# Mutating a minibinder against an Actinomycetes HIT domain-containing protein

The target is a HIT domain-containing protein from Actinomycetes.

Target sequence: MFNHEPDGYRCPFCRVLAGIDDEANTQRDIVLRTADAAALIAPRWWPNNHGHVLVVPTAHHENLYDLPDRYGHAVHDVVRRVAVAMRDSYGCDGVSTRQHNEPAGDQDVWHHHVHVFPRYVGDDLHGSTPYERFVPG

Starting minibinder: SGDPIITYVRLADEGEQINPSPDYTQIVVDILQDDGTVVRRVLFVPNEDADEVLLYPMRRALRYSFEEQDRQ

In silico complex, binder last:
Amino acid sequence: MFNHEPDGYRCPFCRVLAGIDDEANTQRDIVLRTADAAALIAPRWWPNNHGHVLVVPTAHHENLYDLPDRYGHAVHDVVRRVAVAMRDSYGCDGVSTRQHNEPAGDQDVWHHHVHVFPRYVGDDLHGSTPYERFVPG
Amino acid sequence: SGDPIITYVRLADEGEQINPSPDYTQIVVDILQDDGTVVRRVLFVPNEDADEVLLYPMRRALRYSFEEQDRQ
């Protein structure tokens, strides 16, 4: 519903979940996989929020509007597990989640995903600019 | 614990780089010492290894926590 993906879209999440590595994502980025959802360390990092995680349904659904309940529940469960894991292991002061729909909502990958950010007092997440984690020279 | 705990990892900024080289990527790490202090190091990493050096501490940290969750 309200789809923006082009014909023949090469979905980076579908590709990495199918075992296909590329410049954006590799198999080593996957940190948790269930039947219906997966968690990946993001290829772009915000300067003070390193190692943020993307949680995606394992089936291709472009956005929130018609995401089947089965996948919505699975994504939520994995988001919760990731948030707890960050508090336990990153030493962050809190966690934020973000989910974007359509270009005006800041969506830039046409496969539903929830960002899970480790948050620190004074981290200025909203005022900072992300960078690619690594770009080979 | 026996393993160093990396609490922060990023690419070195242009002004932080020491003797830049096209063959190496400089990565800033913060390491939590056994005595509770944090020490900052700059690692010189071959370009082909740089992504794994950035990724490894975060992946390891999350996986340990998921394993702990599963035991509970």
């Amino acid at each position: 519903m309200f789809n923006h993906e082009p014909d023949g879209y090469r979905c980076p999440f579908c590709r990495v979940l199918a075992g296909i590595d590329d410049e954006a994502n590799t198999q080593r980025d996957i940190v948790l996989r269930t039947a219906d959802a997966a968690a990946l360390i993001a290829p772009r990092w915000w300067p003070n929020n390193h190692g943020h995680v993307l949680v995606v349904p394992t089936a291709h659904h472009e956005n929130l509007y018609d995401l089947p309940d089965r996948y919505g529940h699975a994504v939520h469960d994995v988001v919760r597990r990731v948030a707890v894991a960050m508090r336990d292991s990153y030493g962050c002061d809190g966690v934020s989640t973000r989910q974007h729909n359509e270009p005006a909502g800041d969506q830039d990958v046409w496969h539903h995903h929830v960002h899970v950010f480790p948050r620190y007092v004074g981290d200025d997440l909203h005022g900072s600019t992300p960078y690619e984690r690594f770009v080979p020279g | 614990s026996g393993d160093p705990i990396i609490t922060y990892v990023r690419l070195a900024d242009e002004g932080e780089q020491i003797n830049p080289s096209p063959d190496y990527t400089q990565i800033v790490v913060d390491i939590l010492q056994d005595d509770g202090t944090v020490v900052r190091r700059v690692l010189f990493v071959p370009n082909e290894d740089a992504d794994e050096v950035l990724l490894y501490p975060m992946r390891r940290a999350l996986r340990y926590s998921f394993e702990e969750q599963d035991r509970q």

All structures and binding effects here are computed, and only experiments could confirm them.

## Aspartate 51 to tryptophan, arginine 59 to aspartate

On the binder's helix, Asp51 forms salt bridges with target Arg28 and Arg133, while Arg59 rests against Val31 and hydrogen-bonds to Arg28's backbone. What happens when both are replaced?

The modelled interface deteriorates, and the starting sequence remains the working design. The variant cannot be placed reliably. Losing either residue's polar contacts could be responsible.

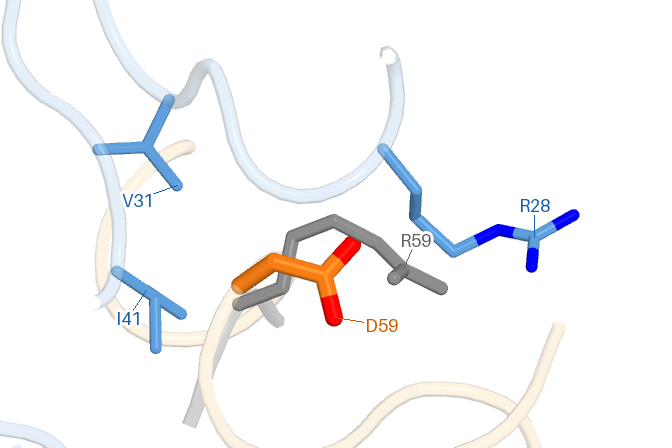
Arginine 59 to aspartate near target Arg28, Val31 and Ile41, with the old side chain gray, the new one orange and target residues blue. These views use one predicted model apiece and draw its polar contacts as dashes; the text counts only contacts that most of the models share.

## Leucine 11 to alanine, glutamine 17 to lysine

Leu11, on the binder's first strand, grazes target Tyr131, Glu132 and Arg133; loop residue Gln17 has no steady partner. How does the design fare with alanine and lysine there?

It is a better predicted binder and becomes the working design. Ala11 brushes target Arg133 and Lys17 brushes Gly137, contacts too faint to explain the gain.

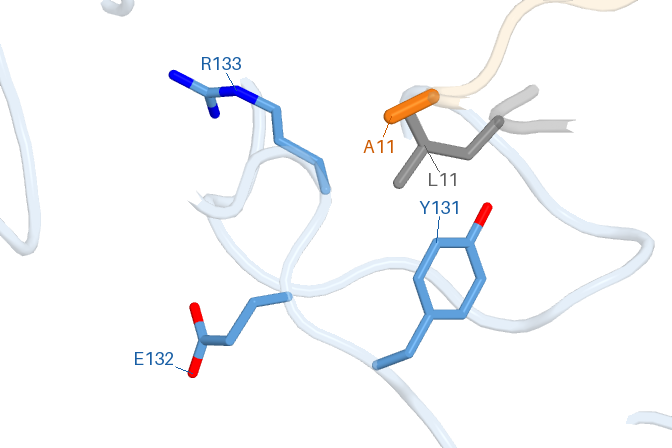
Leucine 11 to alanine beside target Tyr131, Glu132 and Arg133.

## Valine 9 to glutamate

The binder's strand residue Val9 lightly touches target Trp45 and His50. What does an acidic side chain do here?

The design comes out behind in the prediction, with no dependable binding position, and is dropped. Glutamate favors strands less than valine does, and its charge may be costly beside a tryptophan ring.

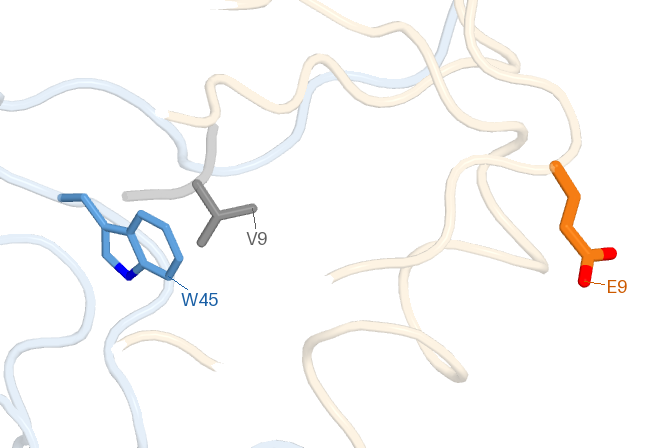
Valine 9 to glutamate, overlaid on the earlier pose, near target Trp45.

## Threonine 7 to valine

Thr7, on the same binder strand, makes no lasting target contact. What comes of exchanging its hydroxyl for a methyl group?

The modelled interface improves greatly, and the mutation is kept. Val7 only skims target Asp88 and Ser89, but the binder shifts. Its Tyr8 now lies against target Tyr90 and Gly91, and its Val9 pairs backbone to backbone with Ser89, while contacts with target Phe134 are lost. The benefit probably comes from this repositioning.

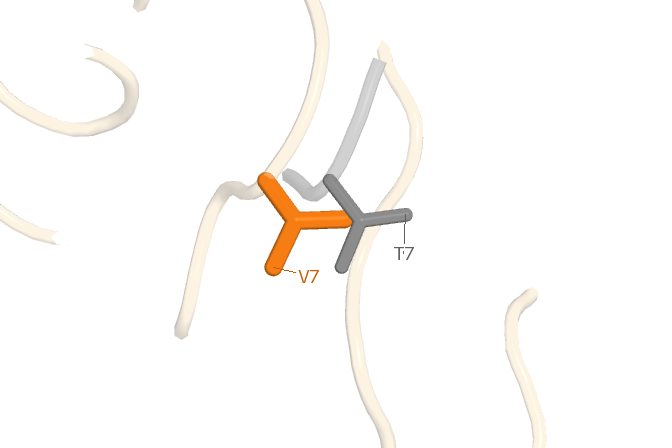
Threonine 7 to valine, with the old binder overlaid on the new pose and no target residue close enough to draw.

## Leucine 55 to glutamine, arginine 59 to glutamate

In the binder's helix, Leu55 leans on target Ile41 and Arg133. Arg59 bonds to target Arg28's backbone and now forms a salt bridge with Asp29. How do glutamine and glutamate compare?

They give a far poorer predicted binder, with no reliable placement, and are discarded. Glutamate may repel target Asp29, and glutamine brings a polar group toward Ile41; their effects cannot be separated.

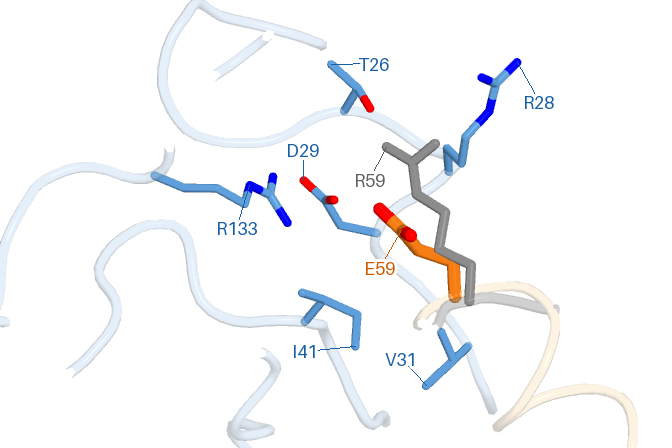
Arginine 59 to glutamate near target Arg28, Asp29, Val31 and Arg133.

## Alanine 61 to leucine, leucine 62 to alanine

The backbone of the binder's Ala61 hydrogen-bonds to target Ser89, while Leu62 nestles among target Val31, Ile41, Ala85, Met86 and Tyr90. What if these helix neighbors trade side chains?

The design falls far behind in the prediction and is not kept. Its position on the target becomes uncertain. Alanine probably leaves the hydrophobic pocket underfilled, and leucine may crowd target Ser89.

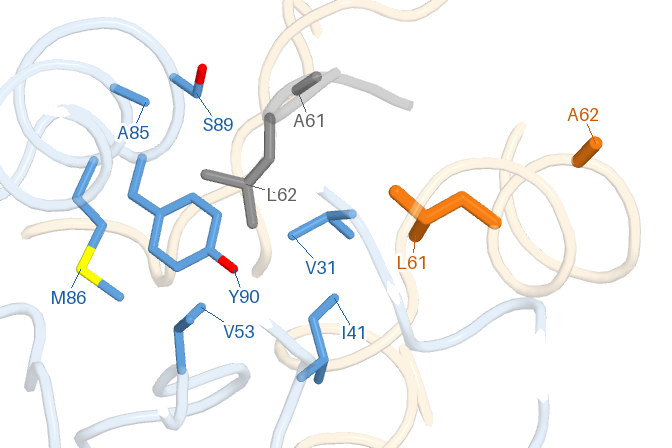
Leucine 62 to alanine and alanine 61 to leucine, overlaid on the earlier pose, near target Val31, Ile41, Ser89 and Tyr90.

## Leucine 55 to alanine, proline 57 to alanine

The binder's Leu55 contacts target Ile41 and Arg133, whereas Pro57, in the same helix, has no steady partner. What do two alanines do?

The modelled interface improves, and both join the working design. Ala55 sits against target Trp45, Ala57 stays clear of the target, and binder Leu62 loses touch with Ile41. Proline cannot donate a helical backbone hydrogen bond, so replacing it may steady the helix, though neither mutation is tested alone.

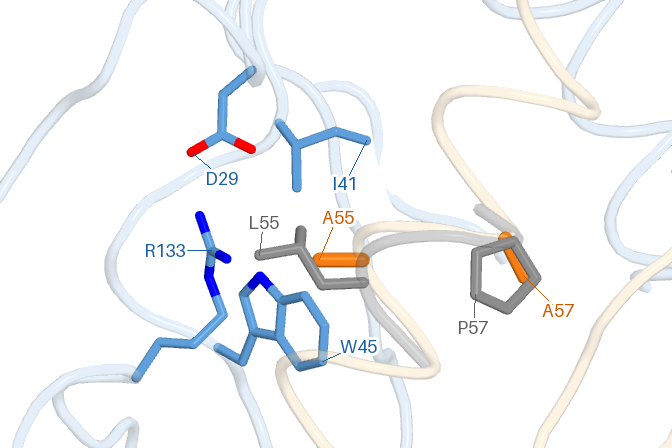
Leucine 55 to alanine and proline 57 to alanine near target Ile41, Trp45 and Arg133.

## Arginine 63 to leucine

From the binder's helix, Arg63 hydrogen-bonds to the backbone of target Arg28 and Ile30. How does a nonpolar replacement perform?

The prediction is about level, so arginine stays. Leu63 rests on target Val31, and binder Leu62 regains Ile41. Hydrophobic contact seems to make up for the lost hydrogen bonds.

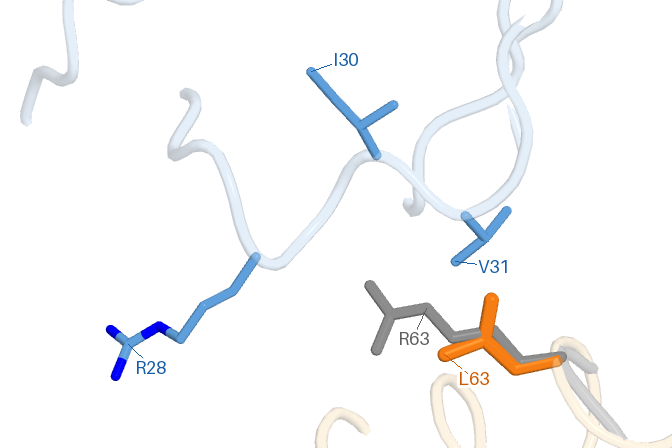
Arginine 63 to leucine beside target Arg28, Ile30 and Val31.

## Aspartate 3 to glutamate, phenylalanine 44 to glutamine

Neither Asp3, in a binder loop, nor Phe44, on its third strand, steadily touches the target. What follows from changing both?

The modelled interface is essentially unchanged, and the working design stands. The new residues also stay off the target, which probably explains the tolerance.

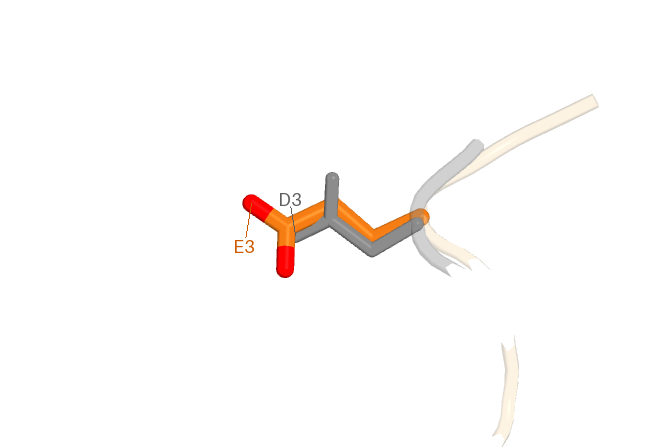
Aspartate 3 to glutamate, with no target residue close enough to draw.

## Valine 7 to threonine, alanine 55 to leucine

The binder's Val7 skims target Asp88 and Ser89, and its Ala55 meets Trp45. What happens when both revert to their starting identities?

The prediction hardly moves, and the reversions are not adopted. Thr7 makes the same light contacts, while Leu55 reaches target Ile41, Trp45 and Arg133. Those extra contacts might offset the loss of valine, or valine may matter less in this background.

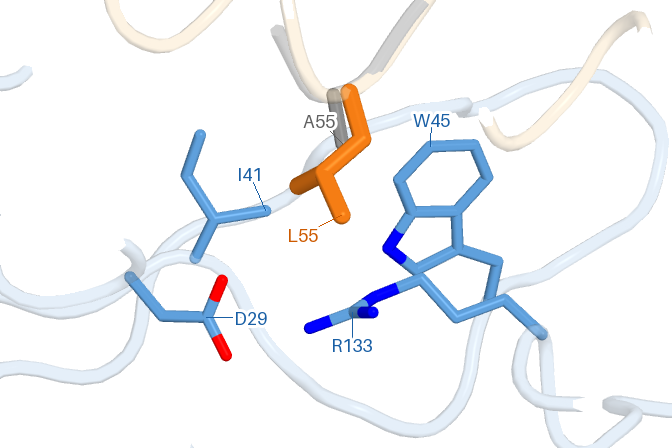
Alanine 55 to leucine near target Ile41, Trp45 and Arg133.

## Arginine 59 to tryptophan, alanine 61 to threonine

The binder's Arg59 pairs with target Asp29 and bonds to Arg28's backbone, while Ala61's backbone bonds to target Ser89. How do tryptophan and threonine fare?

This is a poorer predicted binder and is set aside. Thr61 keeps its bond. Trp59 bonds to the backbone of target Arg28 and Ile30, and binder Arg63 loses its bonds to those same residues. That exchange and the missing salt bridge may account for the decline.

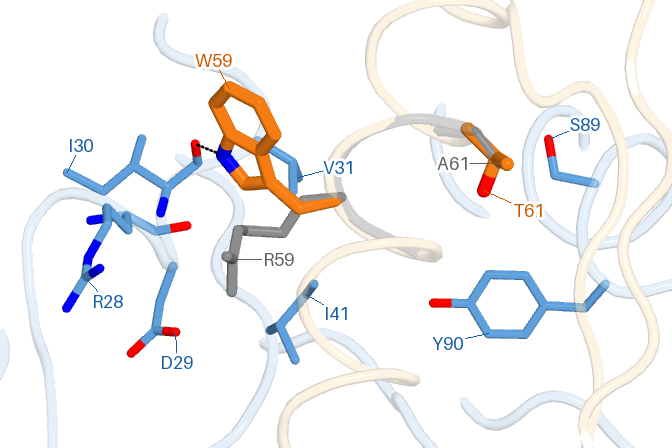
Arginine 59 to tryptophan and alanine 61 to threonine near target Arg28, Asp29, Ile30 and Ser89.

## Serine 1 to glycine, asparagine 19 to aspartate

Binder loop residues Ser1 and Asn19 both lack steady target contacts. What is the effect of glycine and aspartate?

The design comes out behind in the prediction and is dropped. Neither new residue engages the target, and other binder residues even gain contacts, such as Val9 with target Tyr90. The contacts do not explain this result.

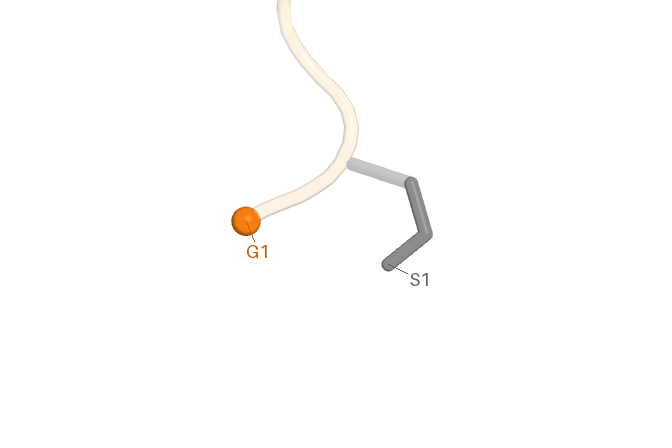
Serine 1 to glycine, with the old binder overlaid on the new pose and no target residue close enough to draw.

## Phenylalanine 66 to alanine, glutamine 69 to threonine

Late in the binder's helix, Phe66 sits among target Val31, Leu32, Arg81, Val82 and Ala85. Gln69 hydrogen-bonds to target Arg81's side chain and backbone. What do smaller residues do?

The modelled interface deteriorates sharply, leaving no trustworthy pose, and the pair is rejected. Alanine probably vacates the ring's pocket, and threonine may be too short to reach target Arg81.

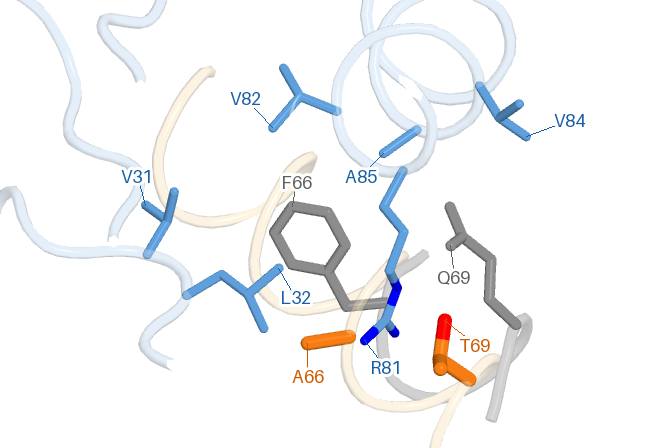
Phenylalanine 66 to alanine and glutamine 69 to threonine, overlaid on the earlier pose, near target Val31, Leu32, Arg81 and Ala85.

## Alanine 11 to leucine, asparagine 19 to aspartate

The binder's Ala11 now grazes target His50, and Asn19 still has no steady partner. What results from restoring leucine alongside the aspartate?

The design comes out ahead in the prediction and becomes the working design. Leu11 settles against target His50, binder Leu62 recovers Ile41, and Asp19 remains out of contact. Leucine may be more useful now that the shifted strand presents it to His50, but its contribution is not isolated.

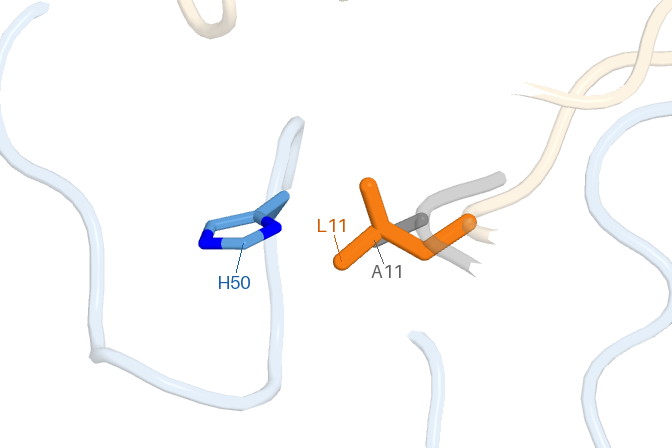
Alanine 11 to leucine beside target His50.

## Alanine 61 to asparagine, phenylalanine 66 to tyrosine

The binder's Ala61 bonds through its backbone to target Ser89, and Phe66 fills the pocket around target Val31, Leu32 and Val82. What happens when each gains a polar group?

The result is a much poorer predicted binder, with no settled placement, and is discarded. Tyrosine's hydroxyl may be awkward to bury, asparagine may crowd target Ser89, or both.

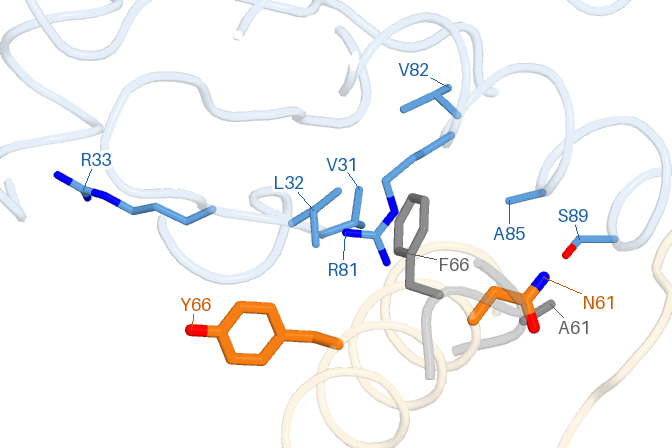
Phenylalanine 66 to tyrosine and alanine 61 to asparagine, overlaid on the earlier pose, near target Val31, Leu32, Val82 and Ser89.

## Serine 65 to isoleucine, glutamine 69 to aspartate

On the binder's helix, Ser65 touches target Ala85 and Gln69 hydrogen-bonds to target Arg81. How do isoleucine and aspartate compare?

The modelled interface deteriorates, so neither is kept. Ile65 still meets target Ala85, but Asp69 only brushes Arg81, probably too short despite its complementary charge. Binder Ala61 also loses its bond to target Ser89, perhaps because isoleucine nudges the helix away.

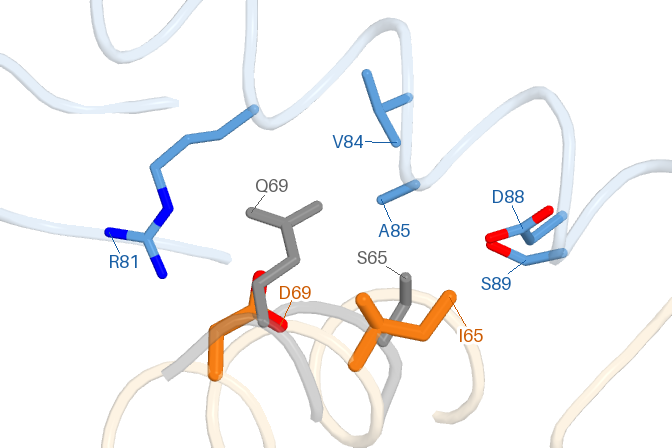
Serine 65 to isoleucine and glutamine 69 to aspartate near target Arg81, Ala85 and Ser89.

## Tyrosine 8 to leucine, phenylalanine 66 to glutamate

The binder's strand residue Tyr8 lies against target Tyr90 and Gly91, while Phe66 occupies its pocket beside target Arg81. What comes of replacing both rings?

The design lands far behind in the prediction and is dropped. The binder adopts a different pose, in which neither new residue holds a target contact. A charge probably suits Phe66's largely hydrophobic pocket poorly, and losing Tyr8 may add to the cost.

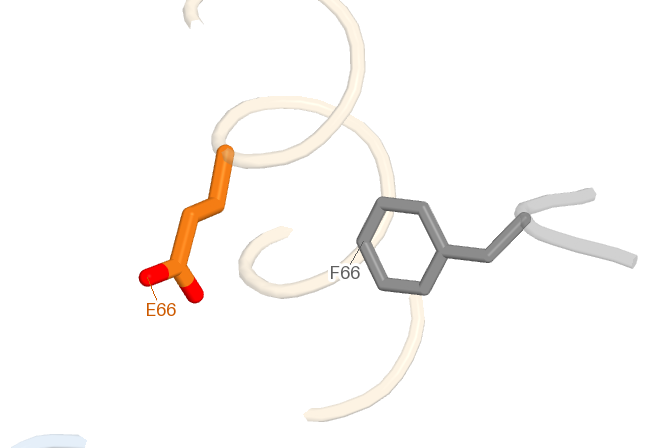
Phenylalanine 66 to glutamate, with the old binder overlaid on the new pose and no target residue close enough to draw.

## Arginine 10 to lysine, aspartate 51 to glutamate

The binder's Arg10 grazes target Tyr90. Its Asp51 now contacts target Trp45 and Arg133 and hydrogen-bonds to Tyr131. What do two charge-preserving mutations do?

The modelled interface deteriorates greatly, and the working design is unchanged. The binder sits differently, with Lys10 against target Arg33 and Glu51 salt-bridged to Arg81. Aspartate's shorter reach may matter to the earlier pose, although the lysine could also be responsible.

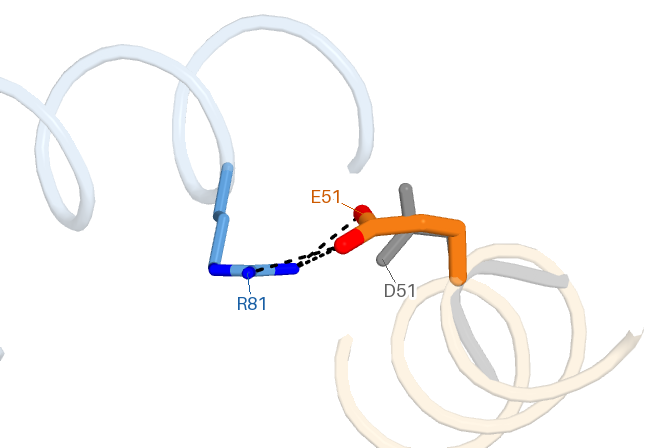
Aspartate 51 to glutamate near target Arg81, with the old binder overlaid on the new pose.

## Alanine 61 to leucine, leucine 62 to isoleucine

The binder's Ala61 bonds to target Ser89, and Leu62 contacts target Val31, Ile41, Ala85 and Tyr90. How does the helix fare with leucine and isoleucine?

It makes a far poorer predicted binder, and the pair is not kept. Leu61 touches target Ser89 without the hydrogen bond, and Ile62 retains only Val31 and Ala85. Binder Tyr8 and Arg59 lose contacts too. Added bulk at 61 or altered branching at 62 probably unseats the helix.

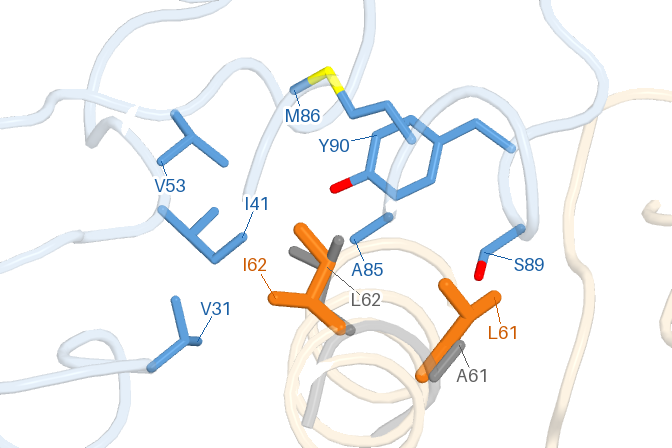
Leucine 62 to isoleucine and alanine 61 to leucine near target Val31, Ile41, Ala85, Ser89 and Tyr90.

## What this target wants from a binder

The best design carries threonine 7 to valine, glutamine 17 to lysine, asparagine 19 to aspartate, leucine 55 to alanine and proline 57 to alanine. It is a far better predicted binder than the start, with a confidently modelled interface.

Final sequence: SGDPIIVYVRLADEGEKIDPSPDYTQIVVDILQDDGTVVRRVLFVPNEDADEVLAYAMRRALRYSFEEQDRQ

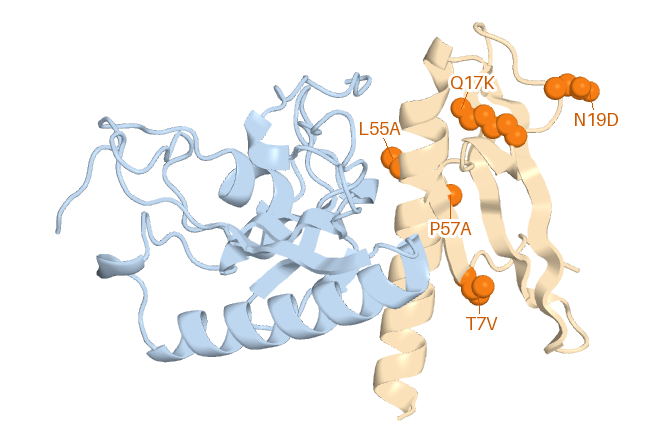
The final complex, with the target pale blue, the binder pale orange and side chains that differ from the start as orange spheres.

The predictions favor a binder helix with Leu62 and Phe66 filling the hydrophobic patch around target Val31 and Ala85, and a small Ala61 beside target Ser89. Around this core, they favor Arg59 paired with target Asp29, a long Gln69 reaching target Arg81, and a short, acidic Asp51 by target Tyr131. Most of these preferences are inferred from paired mutations.

On the binder's strand, they favor Tyr8 against target Tyr90, Val9 paired with Ser89's backbone, and Leu11 against His50. Valine at binder position 7 brings the largest predicted gain, though it may not remain essential. Position 63 accepts arginine or leucine, and position 55 appears to accept alanine or leucine.

The predictions argue against acidic residues at binder positions 9 and 59, proline at 57, enlarging 61, reshaping 62, shortening 69, and making 66 smaller or more polar.